# Shaping a minibinder for a recombinase domain-containing protein

How does a binder cover hydrophobic side chains when charged ones sit right beside them? That was the problem posed by this site on a recombinase domain-containing protein from Oscillospiraceae, where leucine, valine and phenylalanine lay among lysines and glutamates.

The target sequence: MSNRYIPYGYKFEAGQPIPHPDESKIVQEIFAHYSAGDSLKVIAEDLTYRQVEYSPGKTSWDKARIKRILENSRYIGSDEYPALISKEQFVAANLKKEQTNTNEYLGHCGQQFGGM

The starting minibinder, 94 residues long: SKEKLRRYRKLFYTTVDMFKEKLKEQRRLRRLQKKGKLSKKGEKRLRQVENDLKPARVIANFYYKKAMKELKKSKGNKEMEKEVKRRKKIIDAN

The two are predicted to dock like this:
Amino acid sequence: MSNRYIPYGYKFEAGQPIPHPDESKIVQEIFAHYSAGDSLKVIAEDLTYRQVEYSPGKTSWDKARIKRILENSRYIGSDEYPALISKEQFVAANLKKEQTNTNEYLGHCGQQFGGM
Amino acid sequence: SKEKLRRYRKLFYTTVDMFKEKLKEQRRLRRLQKKGKLSKKGEKRLRQVENDLKPARVIANFYYKKAMKELKKSKGNKEMEKEVKRRKKIIDAN
């Protein structure tokens, strides 16, 4: 099994990072559920209950692990890493996270990015 | 902190990139409109794009302020500050 220096959601194939068939879907699911209104805790508890592995043999998800995935900009894609989520999803999720932490409400600006 | 600065800069730059993509689409649709070649569906899309630019500016400015605050705390890298401000000008000019 690969060491875990490659970001969650990816695997090496022929020397290149490609989407991991299972992990990439979990990354997409985390962003989708967070944007749909689920809390970090609810998402972490769901993944733990379903015994999703974030590392070989490790299924104990917590809020910090969900937060780290939401904050990882590699997922919007680059020359090296294929995109797993859109720029719109990344910005919207992180805006929601900021609003819940700082009481800085921007109204519906994140939702108005929907056509992007 | 360094981590916060990195995150807010990335979010700001990403939001500016999205804003620029919306501007490019707006300009393309406006060119078609001026030529009388914009369909009814295209007219609806143009209105949506123009409506999206306002919240895009608000979000970009939110992350700009966050990034600049962290730059000030970290004794401000002058080159990084210039790059952040250069992108701010794109938001301000449009």

The binder's first helix lay along a helical surface that included the target's K87, V91 and E98. Its second helix faced the target's L95 and a loop carrying L106 and F113. All substitutions were in the binder, each made on the best design so far, the working design. The structures were computed, not measured, and every verdict on binding is a prediction from a modeled interface.

## M to Y at position 18

Changing M to Y at position 18 ranked worse than the start. On the first helix, methionine had rested against the target's K87, E88, V91 and F113. The tyrosine design could not be placed reliably, perhaps because a rigid ring fitted that space poorly.

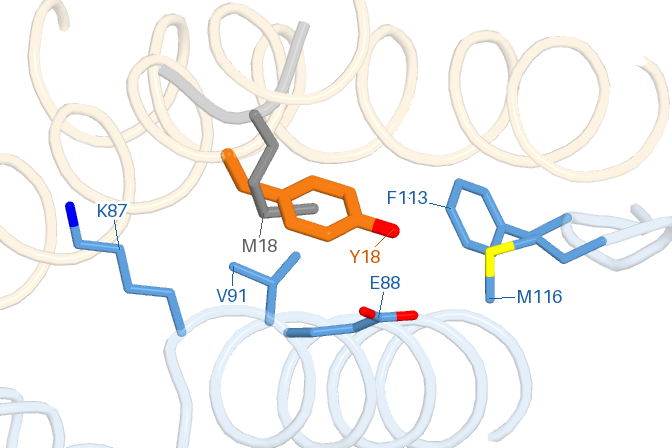
M to Y at position 18, with the old side chain gray, the new one orange, and target K87, E88, V91 and F113 blue. These views use one predicted model apiece and draw its polar contacts as dashes; the description keeps to bonds found in a majority of the models.

## M to I at position 18

With M to I at position 18, the binder scored far above the start and became the working design. Isoleucine still met the target's K87, E88 and F113, though not V91, and binder E21 no longer sat close to the like-charged target E88. Its compact, less flexible side chain may have filled the space more neatly.

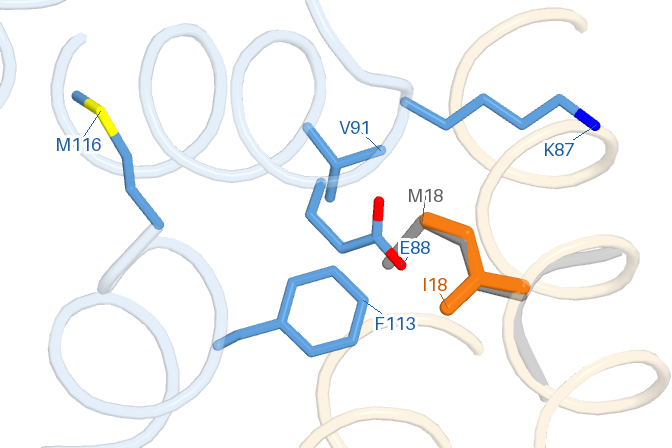
M to I at position 18, among target K87, E88, V91 and F113.

## I to V at position 18

I to V at position 18 was predicted to be very harmful, so isoleucine stayed. No dependable binding arrangement emerged. Valine is one carbon smaller, and may have lacked the reach to span the target's K87, E88 and F113.

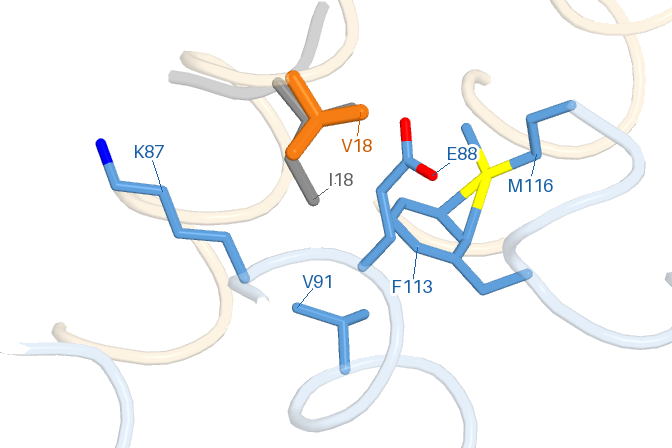
I to V at position 18, beside target K87, E88, V91 and F113.

## Y to F at position 8, Y to Q at 63, K to N at 66

Together, Y to F at position 8, Y to Q at 63 and K to N at 66 ranked far worse than the working design. Binder Y8 had hydrogen-bonded to target E98, binder Y63 to the backbone of target L95, and binder K66 had formed a salt bridge with target E104. The new complex was uncertain, and no single substitution could be blamed.

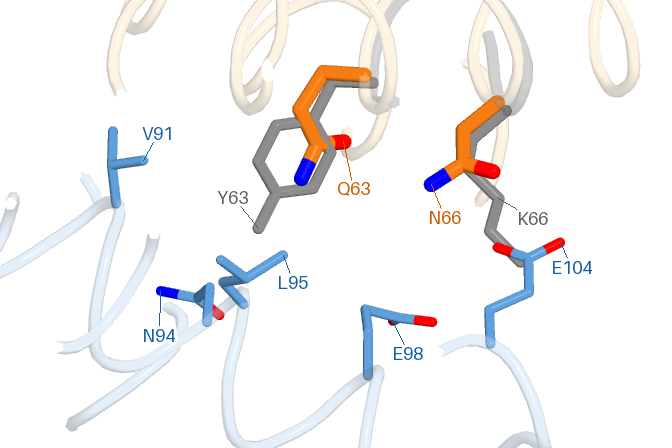
Y to Q at position 63 and K to N at 66, laid onto the earlier pose near target L95, E98 and E104.

## K to N at position 22, I to Y at 59, F to D at 62

The design with K to N at position 22, I to Y at 59 and F to D at 62 scored far below the working design. Binder K22 had only grazed target E88, but I59 and F62 had covered the target's L95 and parts of its loop. Adding bulk and charge to that largely hydrophobic patch plausibly hurt, though there was no trustworthy structure to check.

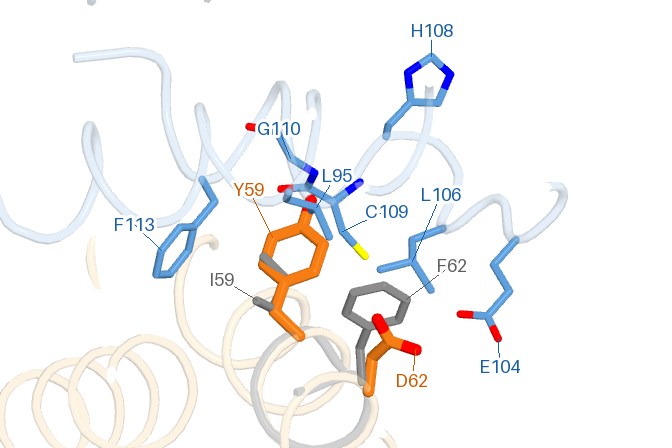
I to Y at position 59 and F to D at 62, laid onto the earlier pose near target L95, E104, L106 and F113.

## E to L at position 21

E to L at position 21 ranked far worse. The first-helix glutamate had formed a salt bridge with target K87, whereas leucine found no lasting partner. A greasy side chain may have been ill suited to this charged edge of the interface.

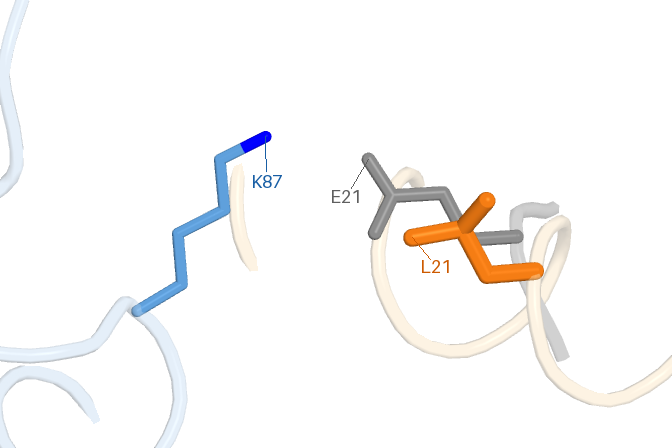
E to L at position 21, with target K87.

## F to W at position 62

Substituting F to W at position 62 was predicted to be harmless, but brought no gain and was not kept. Tryptophan retained the target's L95, E104 and L106 and traded E98 for Q99. Elsewhere, binder I18 reached target V91 and binder V58 reached target L106. The larger ring apparently had room, but added contact did not mean a better rank.

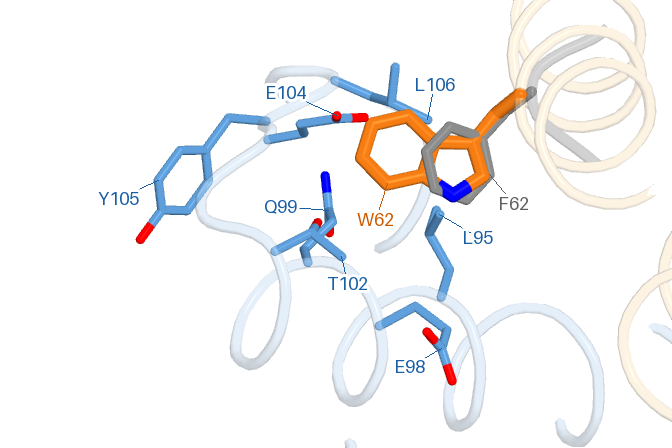
F to W at position 62, among target L95, E98, Q99, E104 and L106.

## R to S at position 7, I to R at 18, K to Y at 22

Combining R to S at position 7, I to R at 18 and K to Y at 22 scored far below the working design. The binder's placement became unclear. Serine could not reproduce the salt bridge from binder R7 to target E71, and arginine put a charge where isoleucine had met target F113. Either could have mattered, as could the tyrosine.

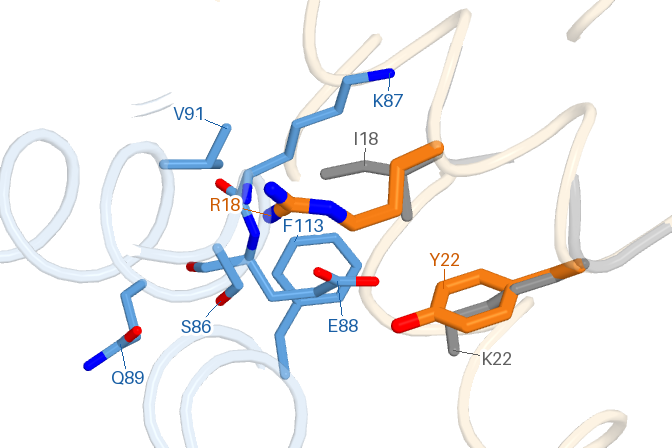
I to R at position 18 and K to Y at 22, laid onto the earlier pose near target K87, E88 and F113.

## E to R at position 21

E to R at position 21 ranked about level with the working design, which kept its glutamate. Arginine sat near the like-charged target K87 but formed a salt bridge with target E88. With opposite charges side by side, the target seemed able to accommodate either sign here.

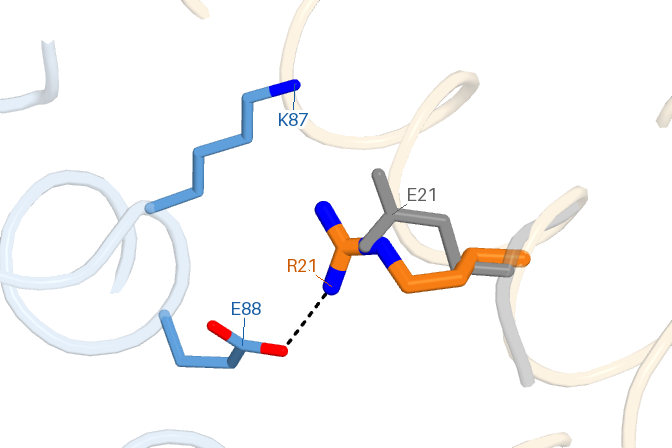
E to R at position 21, with target K87 and E88.

## T to H at position 14

The substitution T to H at position 14 was predicted to be strongly harmful. On the first helix, threonine had nestled against the target's K87 and V91. Histidine instead met the target's Y105 and L106, with the binder docked differently, which suggested that the ring did not fit the original site.

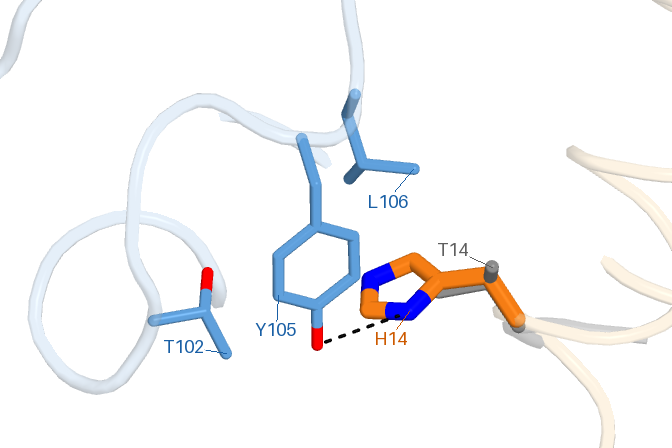
T to H at position 14, with the old binder laid onto the new pose near target T102, Y105 and L106.

## T to E at position 14

With T to E at position 14, the design ranked far worse, and threonine remained. No convincing complex was found. Glutamate was probably too long or too charged for the close approach to target V91.

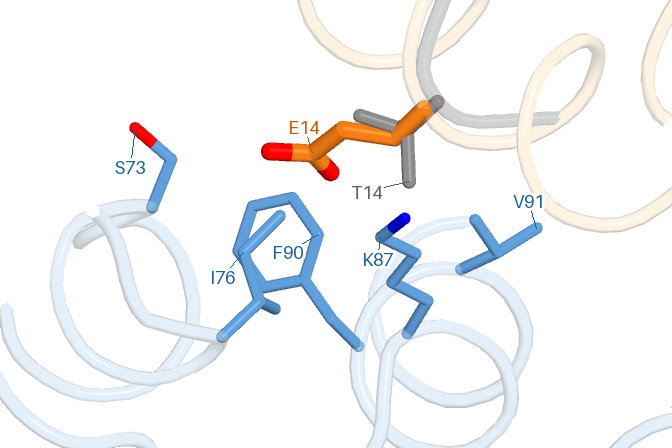
T to E at position 14, laid onto the earlier pose near target K87, F90 and V91.

## P to Q at position 55, F to L at 62, Y to F at 63

P to Q at position 55, F to L at 62 and Y to F at 63 together scored far above the working design, and all three were carried forward. Proline had touched target C109; glutamine hydrogen-bonded to the backbone of target F113. Leucine only brushed the target's L95 and L106, while the new phenylalanine stayed against L95 without tyrosine's backbone hydrogen bond.

Elsewhere, binder I18 replaced binder L11 against target V91, binder V58 and I59 left target C109, and binder E21 again neared target E88. Removing proline may have steadied the second helix, but no design isolated any one contribution.

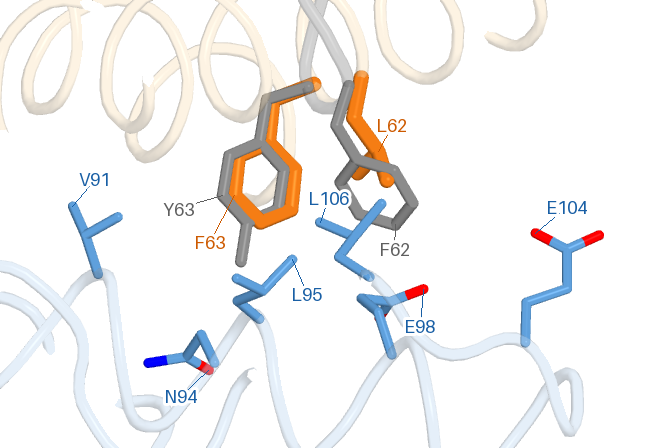
F to L at position 62 and Y to F at 63, near target L95, E98, E104 and L106.

## E to D at position 21

E to D at position 21 scored about the same as the new working design and was not adopted. The shorter aspartate lost the salt bridge with target K87, but also avoided the like charge of target E88. Set beside the leucine result, this suggested that polarity mattered more than the bridge itself.

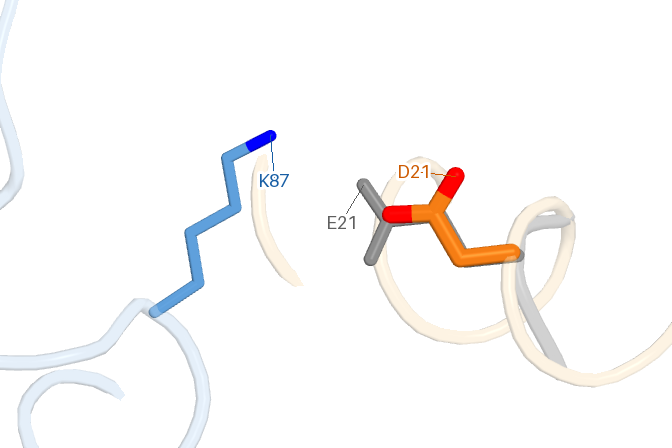
E to D at position 21, with target K87.

## E to K at position 21, K to N at 22, F to L at 63

As a set, E to K at position 21, K to N at 22 and F to L at 63 were predicted to be very harmful. The first two held no steady contact, while leucine still met target L95. The binder shifted, its R7 losing the salt bridge to target E71 and its I18 leaving target V91. Which substitution drove that movement was unclear.

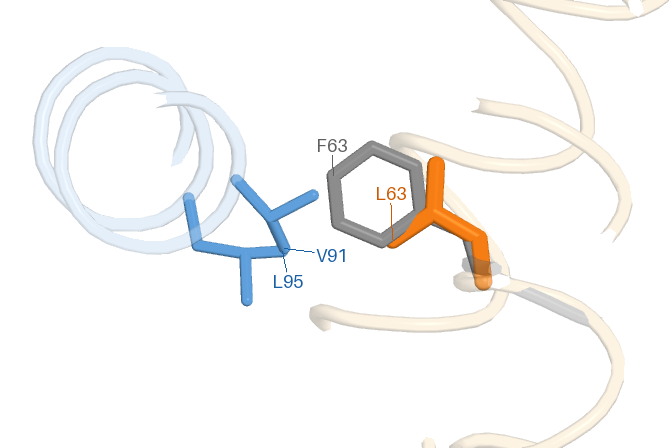
F to L at position 63, with the old binder laid onto the new pose near target V91 and L95.

## E to Q at position 21, D to N at 52, Q to N at 55

A design carrying E to Q at position 21, D to N at 52 and Q to N at 55 ranked worse. Binder Q21 lost the bridge to target K87 and only skimmed E88. Binder N52 stayed against target F113 and added a hydrogen bond to the backbone of G114, while position 55 switched its backbone partner from target F113 to Q112. Binder D17 and R45 also gained polar contacts, so the contacts did not readily explain the decline.

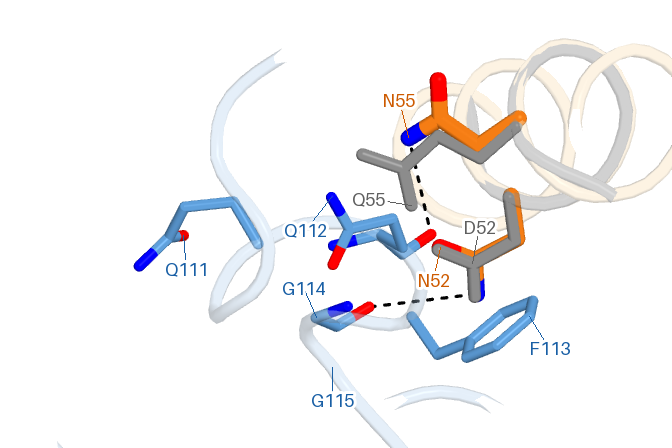
D to N at position 52 and Q to N at 55, beside target Q112, F113 and G114.

## L to I at position 62

L to I at position 62 was predicted to be harmless, with no advantage, so leucine stayed. Isoleucine settled against target L95, where leucine had lightly touched both L95 and L106. This position seemed tolerant of different hydrophobic shapes.

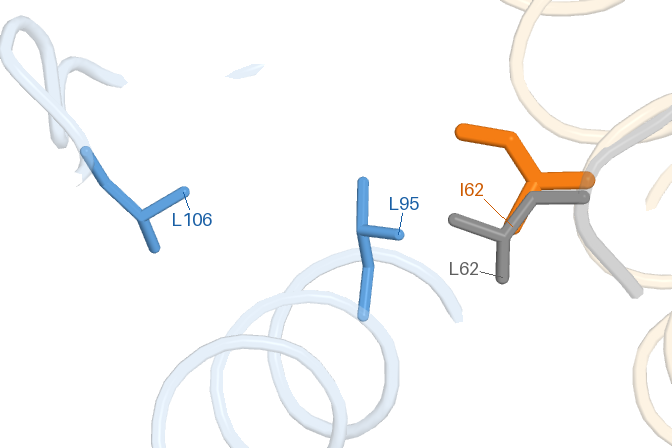
L to I at position 62, with target L95 and L106.

## Y to R at position 8, R to F at 45, A to I at 56

After Y to R at position 8, R to F at 45 and A to I at 56, the binder scored far below the working design. Its position on the target was unresolved. Binder R45 had held no steady contact, but Y8 had hydrogen-bonded to target E98, and binder A56 had lain against target F113. Losing that bond or crowding that ring were both possible causes.

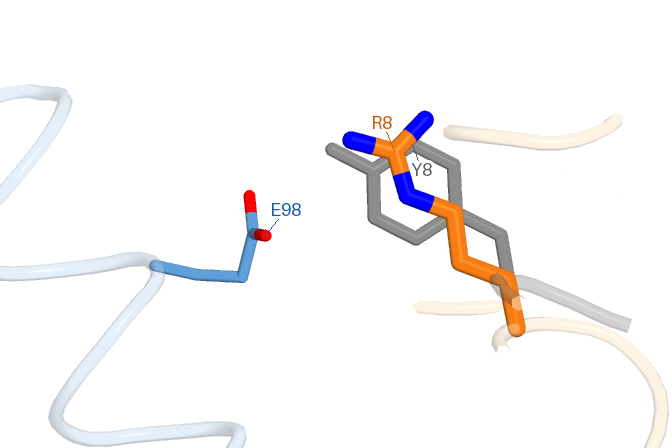
Y to R at position 8, laid onto the earlier pose near target E98.

## L to T at position 11, E to K at 21, K to R at 22

L to T at position 11, E to K at 21 and K to R at 22 ranked far worse together, and gave no reliable complex. Binder L11 had leaned on the target's F90 and N94. A smaller, polar threonine may have covered them poorly, though the other substitutions could have contributed.

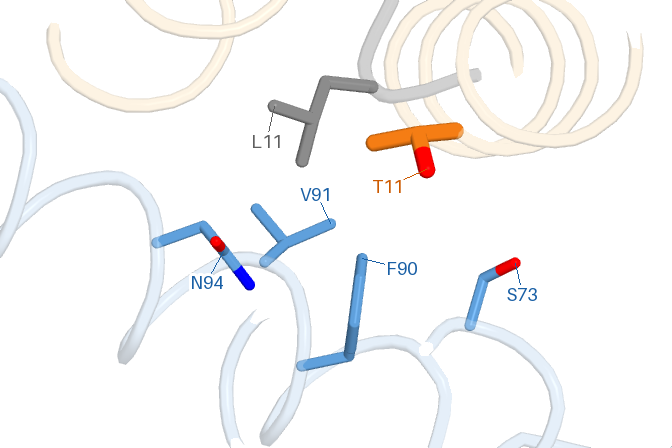
L to T at position 11, near target S73, F90, V91 and N94.

## I to F at position 18

The prediction for I to F at position 18 was strongly harmful. Isoleucine had fitted among the target's K87, E88, V91 and F113, whereas the phenylalanine design had no well-defined placement. As with tyrosine, the ring was probably too bulky.

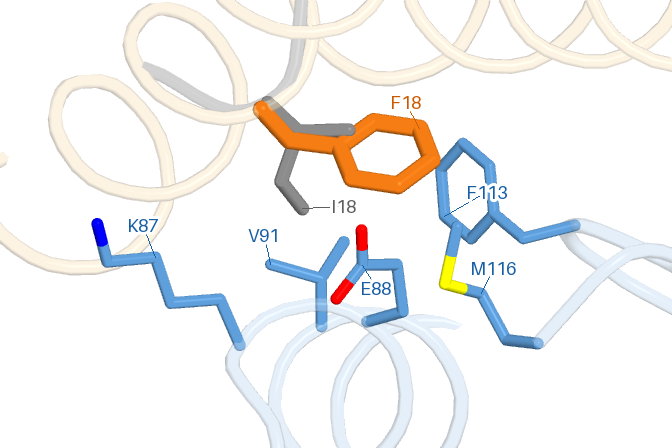
I to F at position 18, laid onto the earlier pose near target K87, E88, V91 and F113.

## M to I at position 18, P to Q at 55, F to L at 62, Y to F at 63

The best design overall carried these four substitutions. It ranked far better than the start, and its interface was predicted with confidence.

Its sequence: SKEKLRRYRKLFYTTVDIFKEKLKEQRRLRRLQKKGKLSKKGEKRLRQVENDLKQARVIANLFYKKAMKELKKSKGNKEMEKEVKRRKKIIDAN

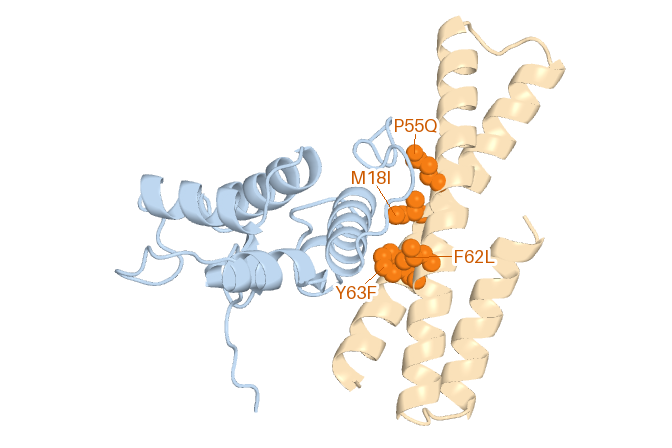
The whole final complex, with the target pale blue, the binder pale orange, and side chains that differ from the start as orange spheres.

So what did this target want from a binder? On the first helix, the predictions favored a close fit: isoleucine at position 18 and a small threonine at 14, both against the target's K87 and V91. Binder L11 covered target F90, while binder R7 and Y8 supplied salt bridges and a hydrogen bond to the target's glutamates, although those three positions were only changed in combinations.

On the second helix, the predictions favored Q55, L62 and F63 as a group, with the glutamine bonding to the target's loop backbone. Hydrophobic side chains at binder positions 56, 59 and 63 covered the target's F113 and L95, and binder K66 paired with target E98.

There was latitude at position 62 among hydrophobic residues, and at 21 for either charge. The substitutions to avoid, by these predictions, were valine or an aromatic ring at 18, histidine or glutamate at 14, and leucine at 21.